Researcher: The binder, an antibody Fv, covers the N-terminal loop and strand of a RelE/ParE family toxin from a type II toxin-antitoxin system, plus neighbouring helices and another loop.

The target is: MTGPRKVVILQSAKSDYRRIKNDVTQKFGAETWLEINQEWKVKLNKLAVNPELGSNISELDGTGWTGFKRYQHKNAYVVYLSTDALLTVYMFIPSMRDFRRHLMDRLLAA

The starting design is: VH: EVQLVESGGGLVQPGGSLRLSCAASGFDPDEPNIHWVRQAPGKGLEWVASIWDFIGFTYYADSVKGRFTISADTSKNTAYLQMNSLRAEDTAVYYCARNRGPGLFFLAYWGQGTLVTVSS VL: DIQMTQSPSSLSASVGDRVTITCRASQSISGSLAWYQQKPGKAPKLLIYSASNLQSGVPSRFSGSRSGTDFTLTISSLQPEDFATYYCQQTFRYPYTFGQGTKVEIK

Co-folded model of the target and the binder:
């Protein structure tokens, strides 16, 4: 049995996470954020062991952007891609937002 | 210039505790990518613990899991290794190290090491 | 856990010799392998990363190669400063295990 993949968080995903942190902290306080941050650590580690826990993203069907998965926890989706060595986090999308629009704005804009 | 400086080693009795520090400079303070590697006298290298990436994931060798805790204070650019329930086999030089770059676990930067001796 | 088996455990060589050290992974690790040099009383120094890439400041006489799960560190012409202990480390999956080391001694 092998351990978890390395988790790599892209700069755009770090920016997403900081926005979520700031929003949660302002609305619910720092203690609530610490709890949510710990929960995300647990969930991302589970994905690093088993990336198949996430769901396929039907919005990407036929686009050539293959292998991406999403996983929802609390108020956000994480969008990621895995290899045997890495779990790469591309974005966090607030789950109260139009997922399709935000995803397409981020991945397909050129 | 990249620099890593360990401190906090010393002599401690079995069952005791020590806290090691790793002061780092020349790195992005938002990424607590610090790793502890130890070397018992006359022996090889053993990876001990890592605090990894932006969110601060922590990983431990089975030999220290539950007894050691790695943490970071990014405002001080310092990582810590809290060592509890120390055993004779924890006697080693403890190095802190840092990866070559984001997403790359290849230990390009090393401190000079700090000696921990666990003895009656 | 992924076991890393180094061979030989030690070797004796003369200045100018070609030296070869091998490291075998117990399973596929792709190319996620590093080589380190350590001199007595000093911290390890990264020589090779990603199996074959030379770290900045390391002399070109050092090279790394991979064949499946077998990895090789080569020193093409041994110099006096190369007498040291060498370690491989896999960085594919936690725990990031080291080989047991190879001591290179003056003949």
């Amino acid at each position: 049995m092998t351990g978890p993949r390395k988790v790599v968080i892209l700069q755009s995903a770090k920016s997403d996470y900081r926005r979520i942190k700031n929003d949660v902290t302002q609305k619910f306080g720092a203690e609530t954020w610490l709890e949510i941050n710990q929960e995300w650590k647990v969930k991302l580690n589970k994905l690093a062991v088993n990336p198949e826990l996430g769901s396929n993203i039907s919005e990407l069907d036929g686009t050539g952007w293959t292998g991406f998965k999403r996983y929802q926890h609390k108020n956000a989706y994480v969008v990621y891609l895995s290899t045997d060595a890495l779990l790469t986090v591309y974005m966090f999308i607030p789950s109260m937002r139009d997922f399709r629009r935000h995803l397409m704005d981020r991945l397909l804009a050129a | 210039e990249v620099q890593l400086v360990e401190s906090g080693g010393g002599l401690v009795q079995p069952g005791g505790s020590l806290r090691l520090s790793c002061a780092a400079s020349g790195f992005d303070p938002d990424e607590p990518n610090i790793h502890w590697v130890r070397q018992a006298p006359g022996k090889g290298l053993e990876w001990v613990a890592s605090i990894w990436d932006f969110i601060g994931f922590t990983y431990y060798a089975d030999s220290v899991k539950g007894r050691f805790t790695i943490s970071a204070d990014t405002s001080k650019n310092t990582a810590y290794l809290q060592m509890n329930s120390l055993r004779a086999e924890d006697t080693a030089v403890y190095y802190c190290a840092r990866n070559r770059g984001p997403g790359l676990f290849f230990l390009a930067y090393w401190g000079q090491g700090t000696l921990v001796t666990v003895s009656s | 856990d992924i076991q890393m088996t180094q061979s030989p455990s030690s070797l004796s060589a003369s200045v100018g010799d070609r030296v070869t050290i091998t490291c075998r992974a117990s399973q596929s690790i792709s190319g996620s392998l590093a080589w380190y040099q350590q001199k007595p009383g000093k911290a390890p120094k990264l020589l090779i990363y990603s199996a074959s890439n030379l770290q900045s400041g390391v002399p070109s006489r050092f090279s790394g190669s991979r064949s499946g799960t077998d990895f090789t560190l080569t020193i093409s012409s041994l110099q006096p400063e190369d007498f040291a202990t060498y370690y491989c480390q896999q960085t594919f999956r936690y725990p990031y295990t080291f080989g047991q080391g190879t001591k290179v001694e003056i003949k």

Modeller: All structures and outcomes here are computed predictions, not assay measurements. Numbering runs sequentially along each chain. Binder residues are marked heavy or light, and the rest are the target's. Each trial is compared with the reference, the best design so far.

Researcher: Heavy Phe54 rests against Lys14, Tyr17 and Arg18. Is F54P a gain, loss or wash?

Modeller: A large predicted loss, with no reliable binding arrangement. Proline probably cannot cover that helix face, and it constrains the loop.

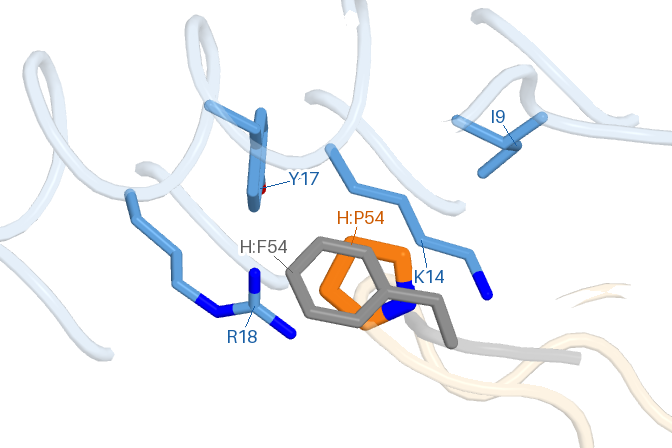
Heavy F54P near target Lys14, Tyr17 and Arg18, with the old side chain gray, the new orange and the target's residues blue. Dashes in these pictures mark polar contacts in a single prediction; only those that persist from model to model count as bonds in the text.

Researcher: Heavy Pro32 has no lasting target contact. Does P32Y improve on the reference?

Modeller: No, it's a predicted step backward. Tyrosine finds no partner either, and nearby contacts shift, with heavy Trp52 losing its hydrogen bond to Val7's backbone. Proline may help shape the loop.

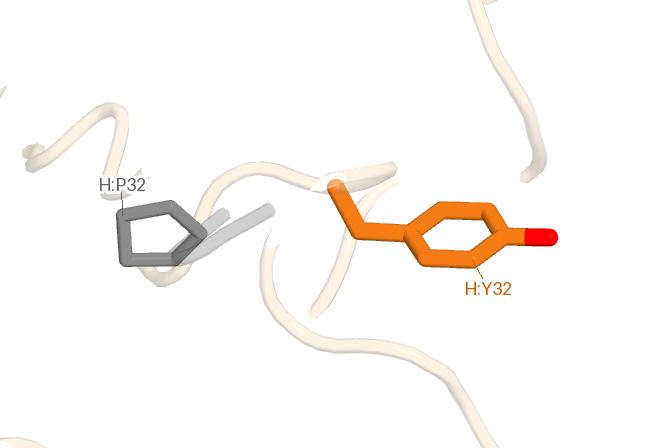
Heavy P32Y, with the old binder laid onto the new pose and no target residue close enough to draw.

Researcher: Heavy Glu31 forms a salt bridge with Lys14. Does E31Q compromise binding?

Modeller: Yes, severely, in the prediction. No dependable pose emerges. Glutamine keeps the size but drops the charge, so the salt bridge may matter.

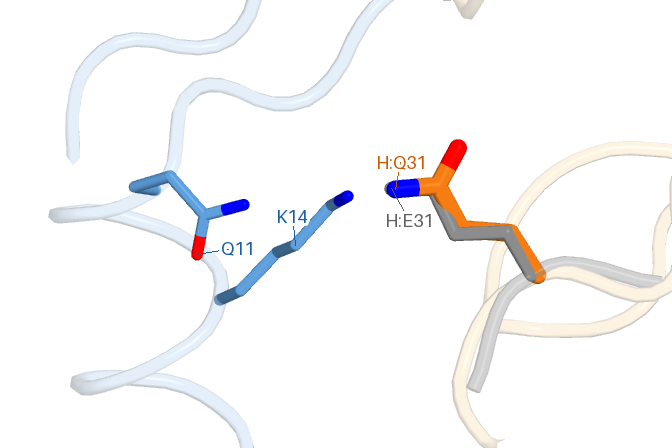
Heavy E31Q beside target Gln11 and Lys14.

Researcher: Back to heavy Phe54, against Lys14, Tyr17 and Arg18. Before I order F54Y, does it hurt?

Modeller: Yes, predicted binding suffers badly, and the placement becomes uncertain. Even an added hydroxyl is poorly tolerated, suggesting a close fit for phenylalanine.

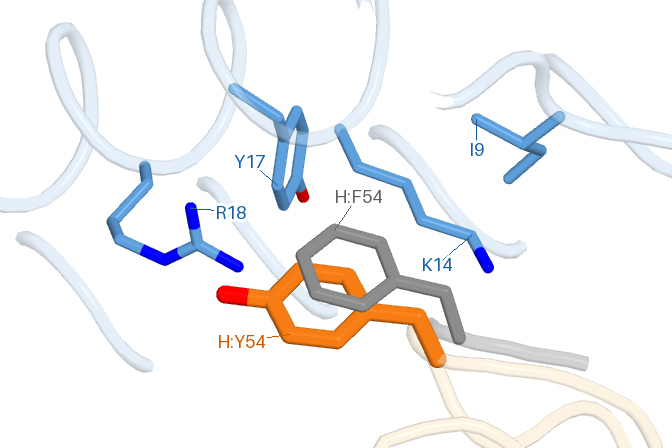
Heavy F54Y near target Lys14, Tyr17 and Arg18.

Researcher: Light Ser32 makes no steady contact, and light Tyr96 lies against Lys6. Should S32D with Y96W keep, gain or lose binding?

Modeller: They're predicted to gain, and both enter the reference. Light Asp32 forms a salt bridge with Lys6, while light Trp96 only grazes it. The charge pairing is a plausible cause, but neither edit is tested alone.

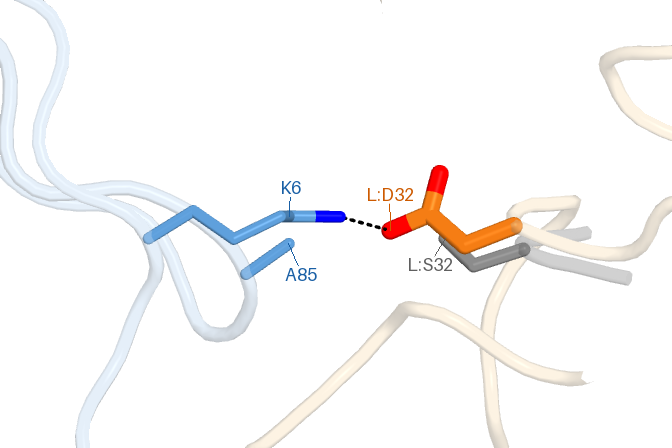
Light S32D near target Lys6 and Ala85.

Researcher: Light Arg93 hydrogen-bonds to the backbones of Gly3 and Asp84, and lies against Gly3 and the like-charged Arg5. How does R93D look?

Modeller: Very poor: predicted binding collapses, with no trustworthy pose. Aspartate might complement Arg5, but it lacks arginine's reach and cannot donate those hydrogen bonds.

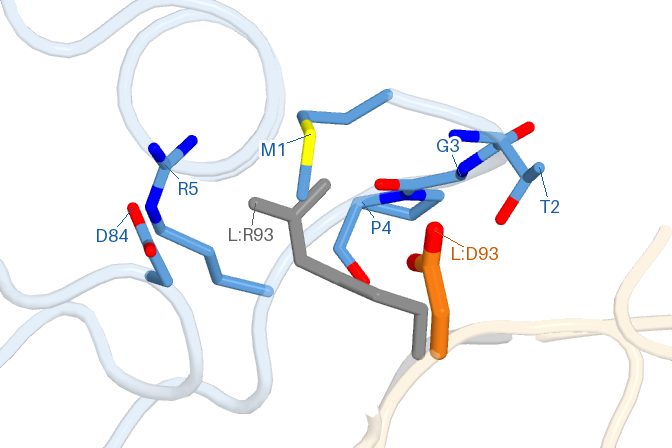
Light R93D laid onto the earlier design's pose, near target Gly3, Arg5 and Asp84.

Researcher: Heavy Gly103 just brushes Val8, and light Arg93 holds those same backbones. Heavy G103T with light R93K: gain, loss or wash?

Modeller: A large predicted loss, without a settled pose. Lysine may not reproduce arginine's hydrogen bonding, or threonine may crowd the loop. The trial can't separate them.

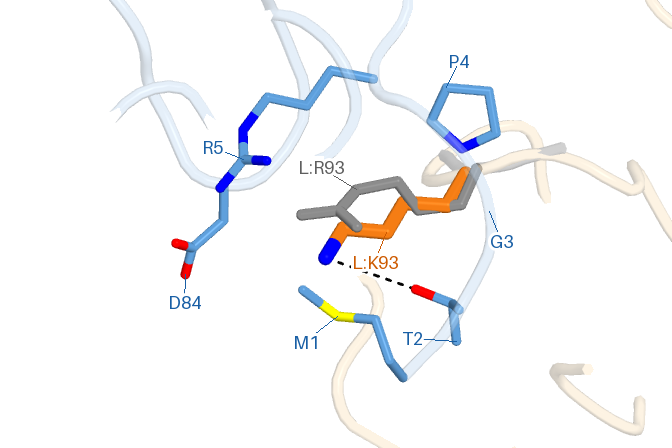
Light R93K near target Gly3, Arg5 and Asp84.

Researcher: Light Phe92 covers Asp84 and Ala85. Light Tyr94 contacts Pro4 and Lys6, with a backbone hydrogen bond to Pro4. Is F92M with Y94S an improvement?

Modeller: No, a long predicted step backward, with no credible docking. Removing both rings probably costs packing surface, though either edit could be responsible.

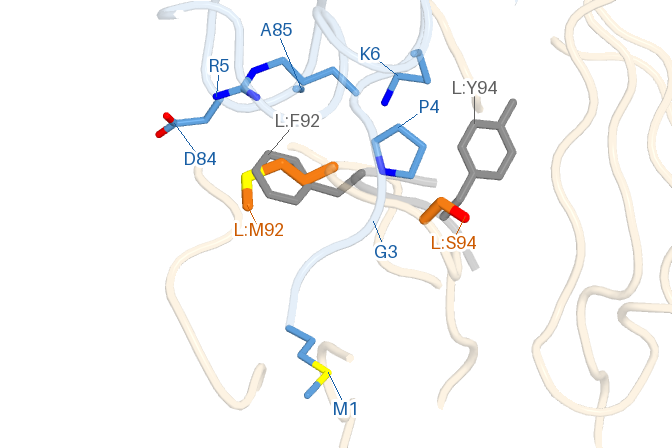
Light F92M and Y94S near target Pro4, Lys6, Asp84 and Ala85.

Researcher: Heavy Glu31 still pairs with Lys14. Does E31R compromise binding?

Modeller: Yes, predicted binding drops. Arginine puts positive charge beside Lys14, while heavy Asp30 gains a salt bridge with Arg18, perhaps compensating partly. Both replacements suggest an acid belongs here, though charge alone doesn't explain why glutamine fares worse against its own reference.

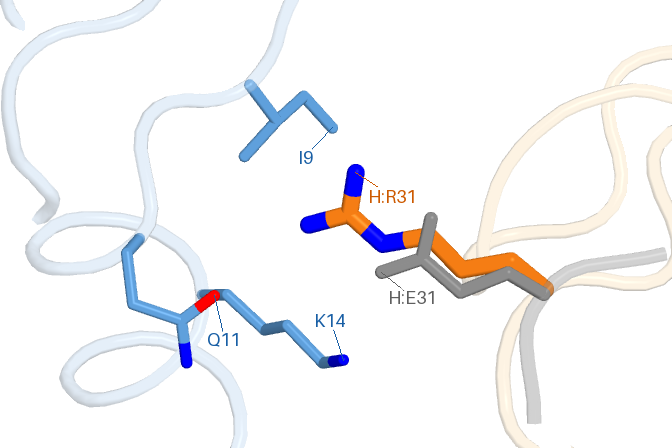
Heavy E31R near target Gln11 and Lys14.

Researcher: Heavy Ile55 nestles among Ile9, Tyr17 and Lys41. Would ordering I55Y cost me binding?

Modeller: Yes, the predicted cost is large. Tyrosine still touches Tyr17 and makes a backbone hydrogen bond to Lys41, but packing with Ile9 and Lys41 goes. The hollow seems to suit a compact, branched hydrophobe.

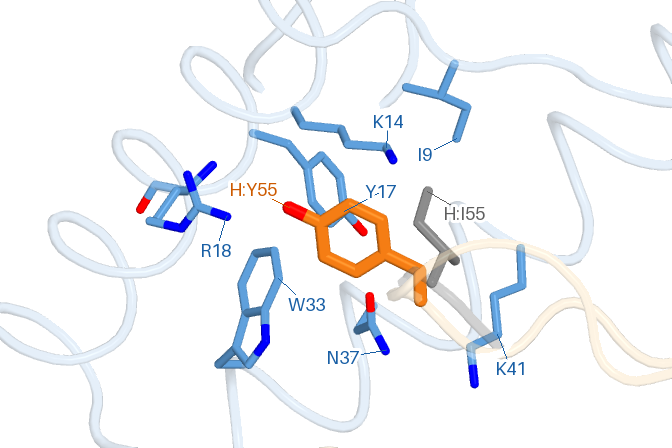
Heavy I55Y among target Ile9, Tyr17 and Lys41.

Researcher: Light Thr91 hydrogen-bonds through its backbone to Lys6. Should T91I keep, gain or lose binding?

Modeller: It's predicted to keep it, so the reference stays. Isoleucine adds packing on Lys6 to no clear benefit. The backbone bond survives, which may be what counts.

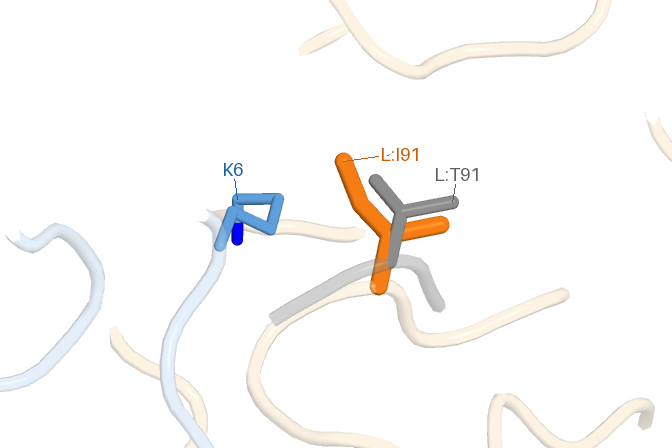
Light T91I beside target Lys6.

Researcher: Heavy Trp52 presses on Lys6 and Val7. How does W52I look?

Modeller: Promising: predicted binding improves, and the edit joins the reference. Isoleucine only skims Val7, but light Phe92 gains a backbone hydrogen bond to Lys6, light Trp96 settles against Lys6, and heavy Asp53 forms a salt bridge with Lys14. Less bulk may let the neighbours seat better.

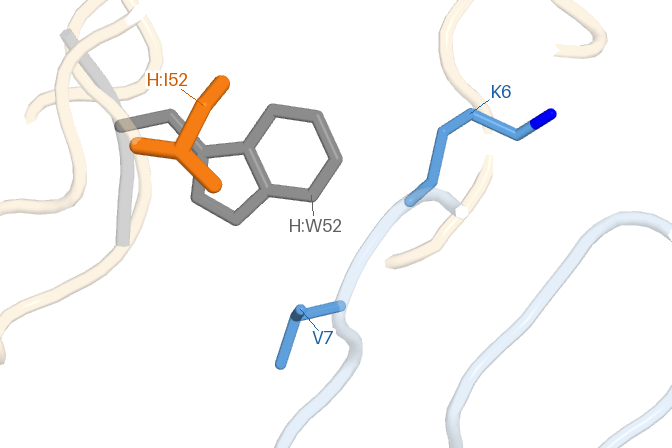
Heavy W52I beside target Lys6 and Val7.

Researcher: Heavy Phe105 leans on Lys6 and Val8, and light Thr91 has its backbone bond to Lys6. Heavy F105D with light T91I: gain, loss or wash?

Modeller: A large predicted loss, leaving the pose unresolved. T91I alone is neutral on the previous reference, so suspicion falls on F105D, which puts a charge against hydrophobic Val8.

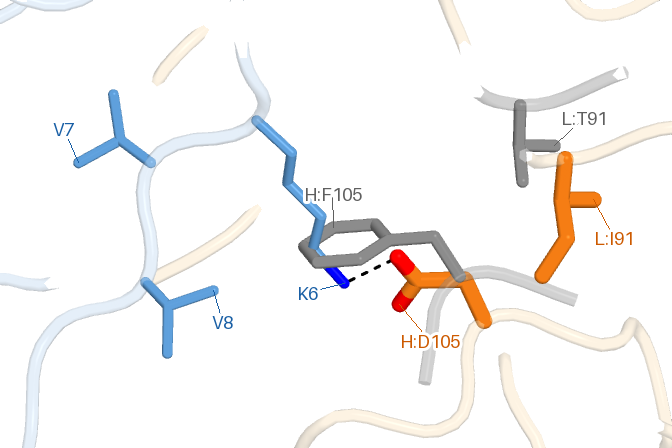
Heavy F105D and light T91I near target Lys6, Val7 and Val8.

Researcher: Heavy Asp53 touches Ile9 and pairs with Lys14. Does D53V beat the reference?

Modeller: No, it's predicted to be on par, and isn't kept. Valine makes no lasting contact, and heavy Tyr59 lets go of Asn45. The contacts don't explain why this costs so little.

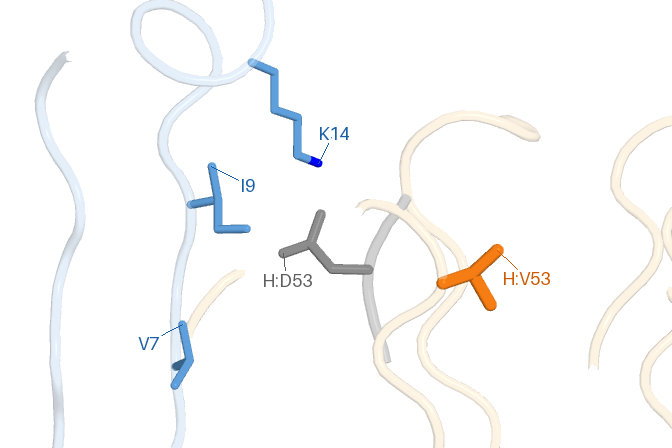
Heavy D53V near target Ile9 and Lys14.

Researcher: Heavy Phe57 spans Val7, Ile9, Lys41, Leu44 and Asn45. Does F57L compromise binding?

Modeller: No, it's a predicted improvement, and is carried forward. Leucine retains only Val7 and Lys41. It may fit more comfortably between strand and helix, though the contacts alone don't account for the gain.

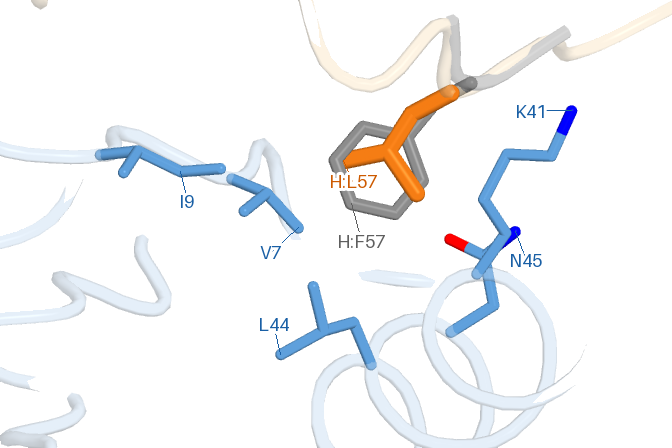
Heavy F57L among target Val7, Ile9, Lys41, Leu44 and Asn45.

Researcher: Light Thr91 still bonds to Lys6 through its backbone. Before I order T91Y, does it hurt?

Modeller: No, it's essentially neutral in the prediction, and the reference stands. Light Arg93 slips off Thr2, but the backbone bond persists, as with isoleucine, so the side chain seems secondary.

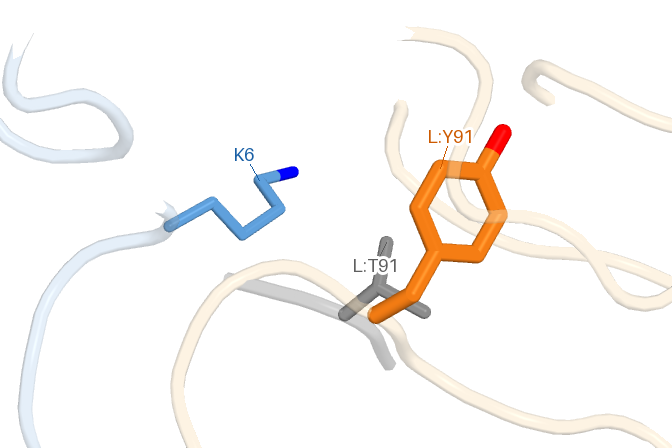
Light T91Y beside target Lys6.

Researcher: Which design is best overall?

Modeller: The one carrying heavy W52I and F57L with light S32D and Y96W. Its predicted binding is far better than the start's, with a confidently modelled interface.

Its sequence is: VH: EVQLVESGGGLVQPGGSLRLSCAASGFDPDEPNIHWVRQAPGKGLEWVASIIDFIGLTYYADSVKGRFTISADTSKNTAYLQMNSLRAEDTAVYYCARNRGPGLFFLAYWGQGTLVTVSS VL: DIQMTQSPSSLSASVGDRVTITCRASQSISGDLAWYQQKPGKAPKLLIYSASNLQSGVPSRFSGSRSGTDFTLTISSLQPEDFATYYCQQTFRYPWTFGQGTKVEIK

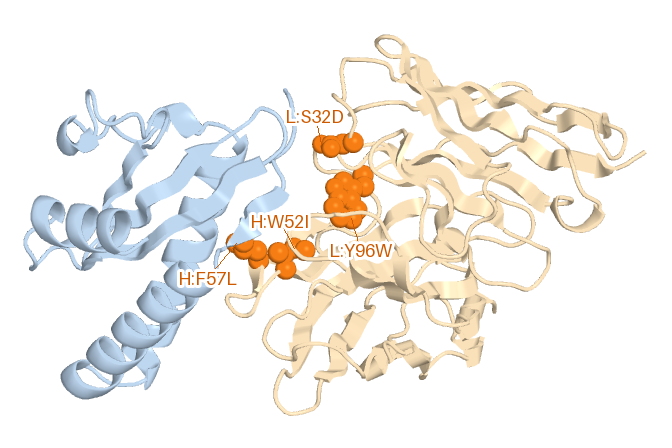
The final complex, target pale blue and binder pale orange, with side chains that differ from the start as orange spheres.

Researcher: What does this target want from a binder?

Modeller: The predictions favor an acid at heavy 31 facing Lys14, phenylalanine at heavy 54 on that helix, and isoleucine at heavy 55 between Ile9, Tyr17 and Lys41. At heavy 52 and 57, they prefer smaller aliphatic side chains to the original rings. At light 93 they favor arginine, reaching the backbones of Gly3 and Asp84.

Paired edits give less certain support to light Asp32 and Trp96 around Lys6, and to rings at light 92, light 94 and heavy 105. Light 91 and heavy 53 tolerate the replacements tried.

The predictions argue against removing the charge at heavy 31, enlarging heavy 54 or 55, swapping heavy Pro32 for tyrosine, or placing an acid at light 93 or, probably, heavy 105. Fit appears to matter more than extra contact.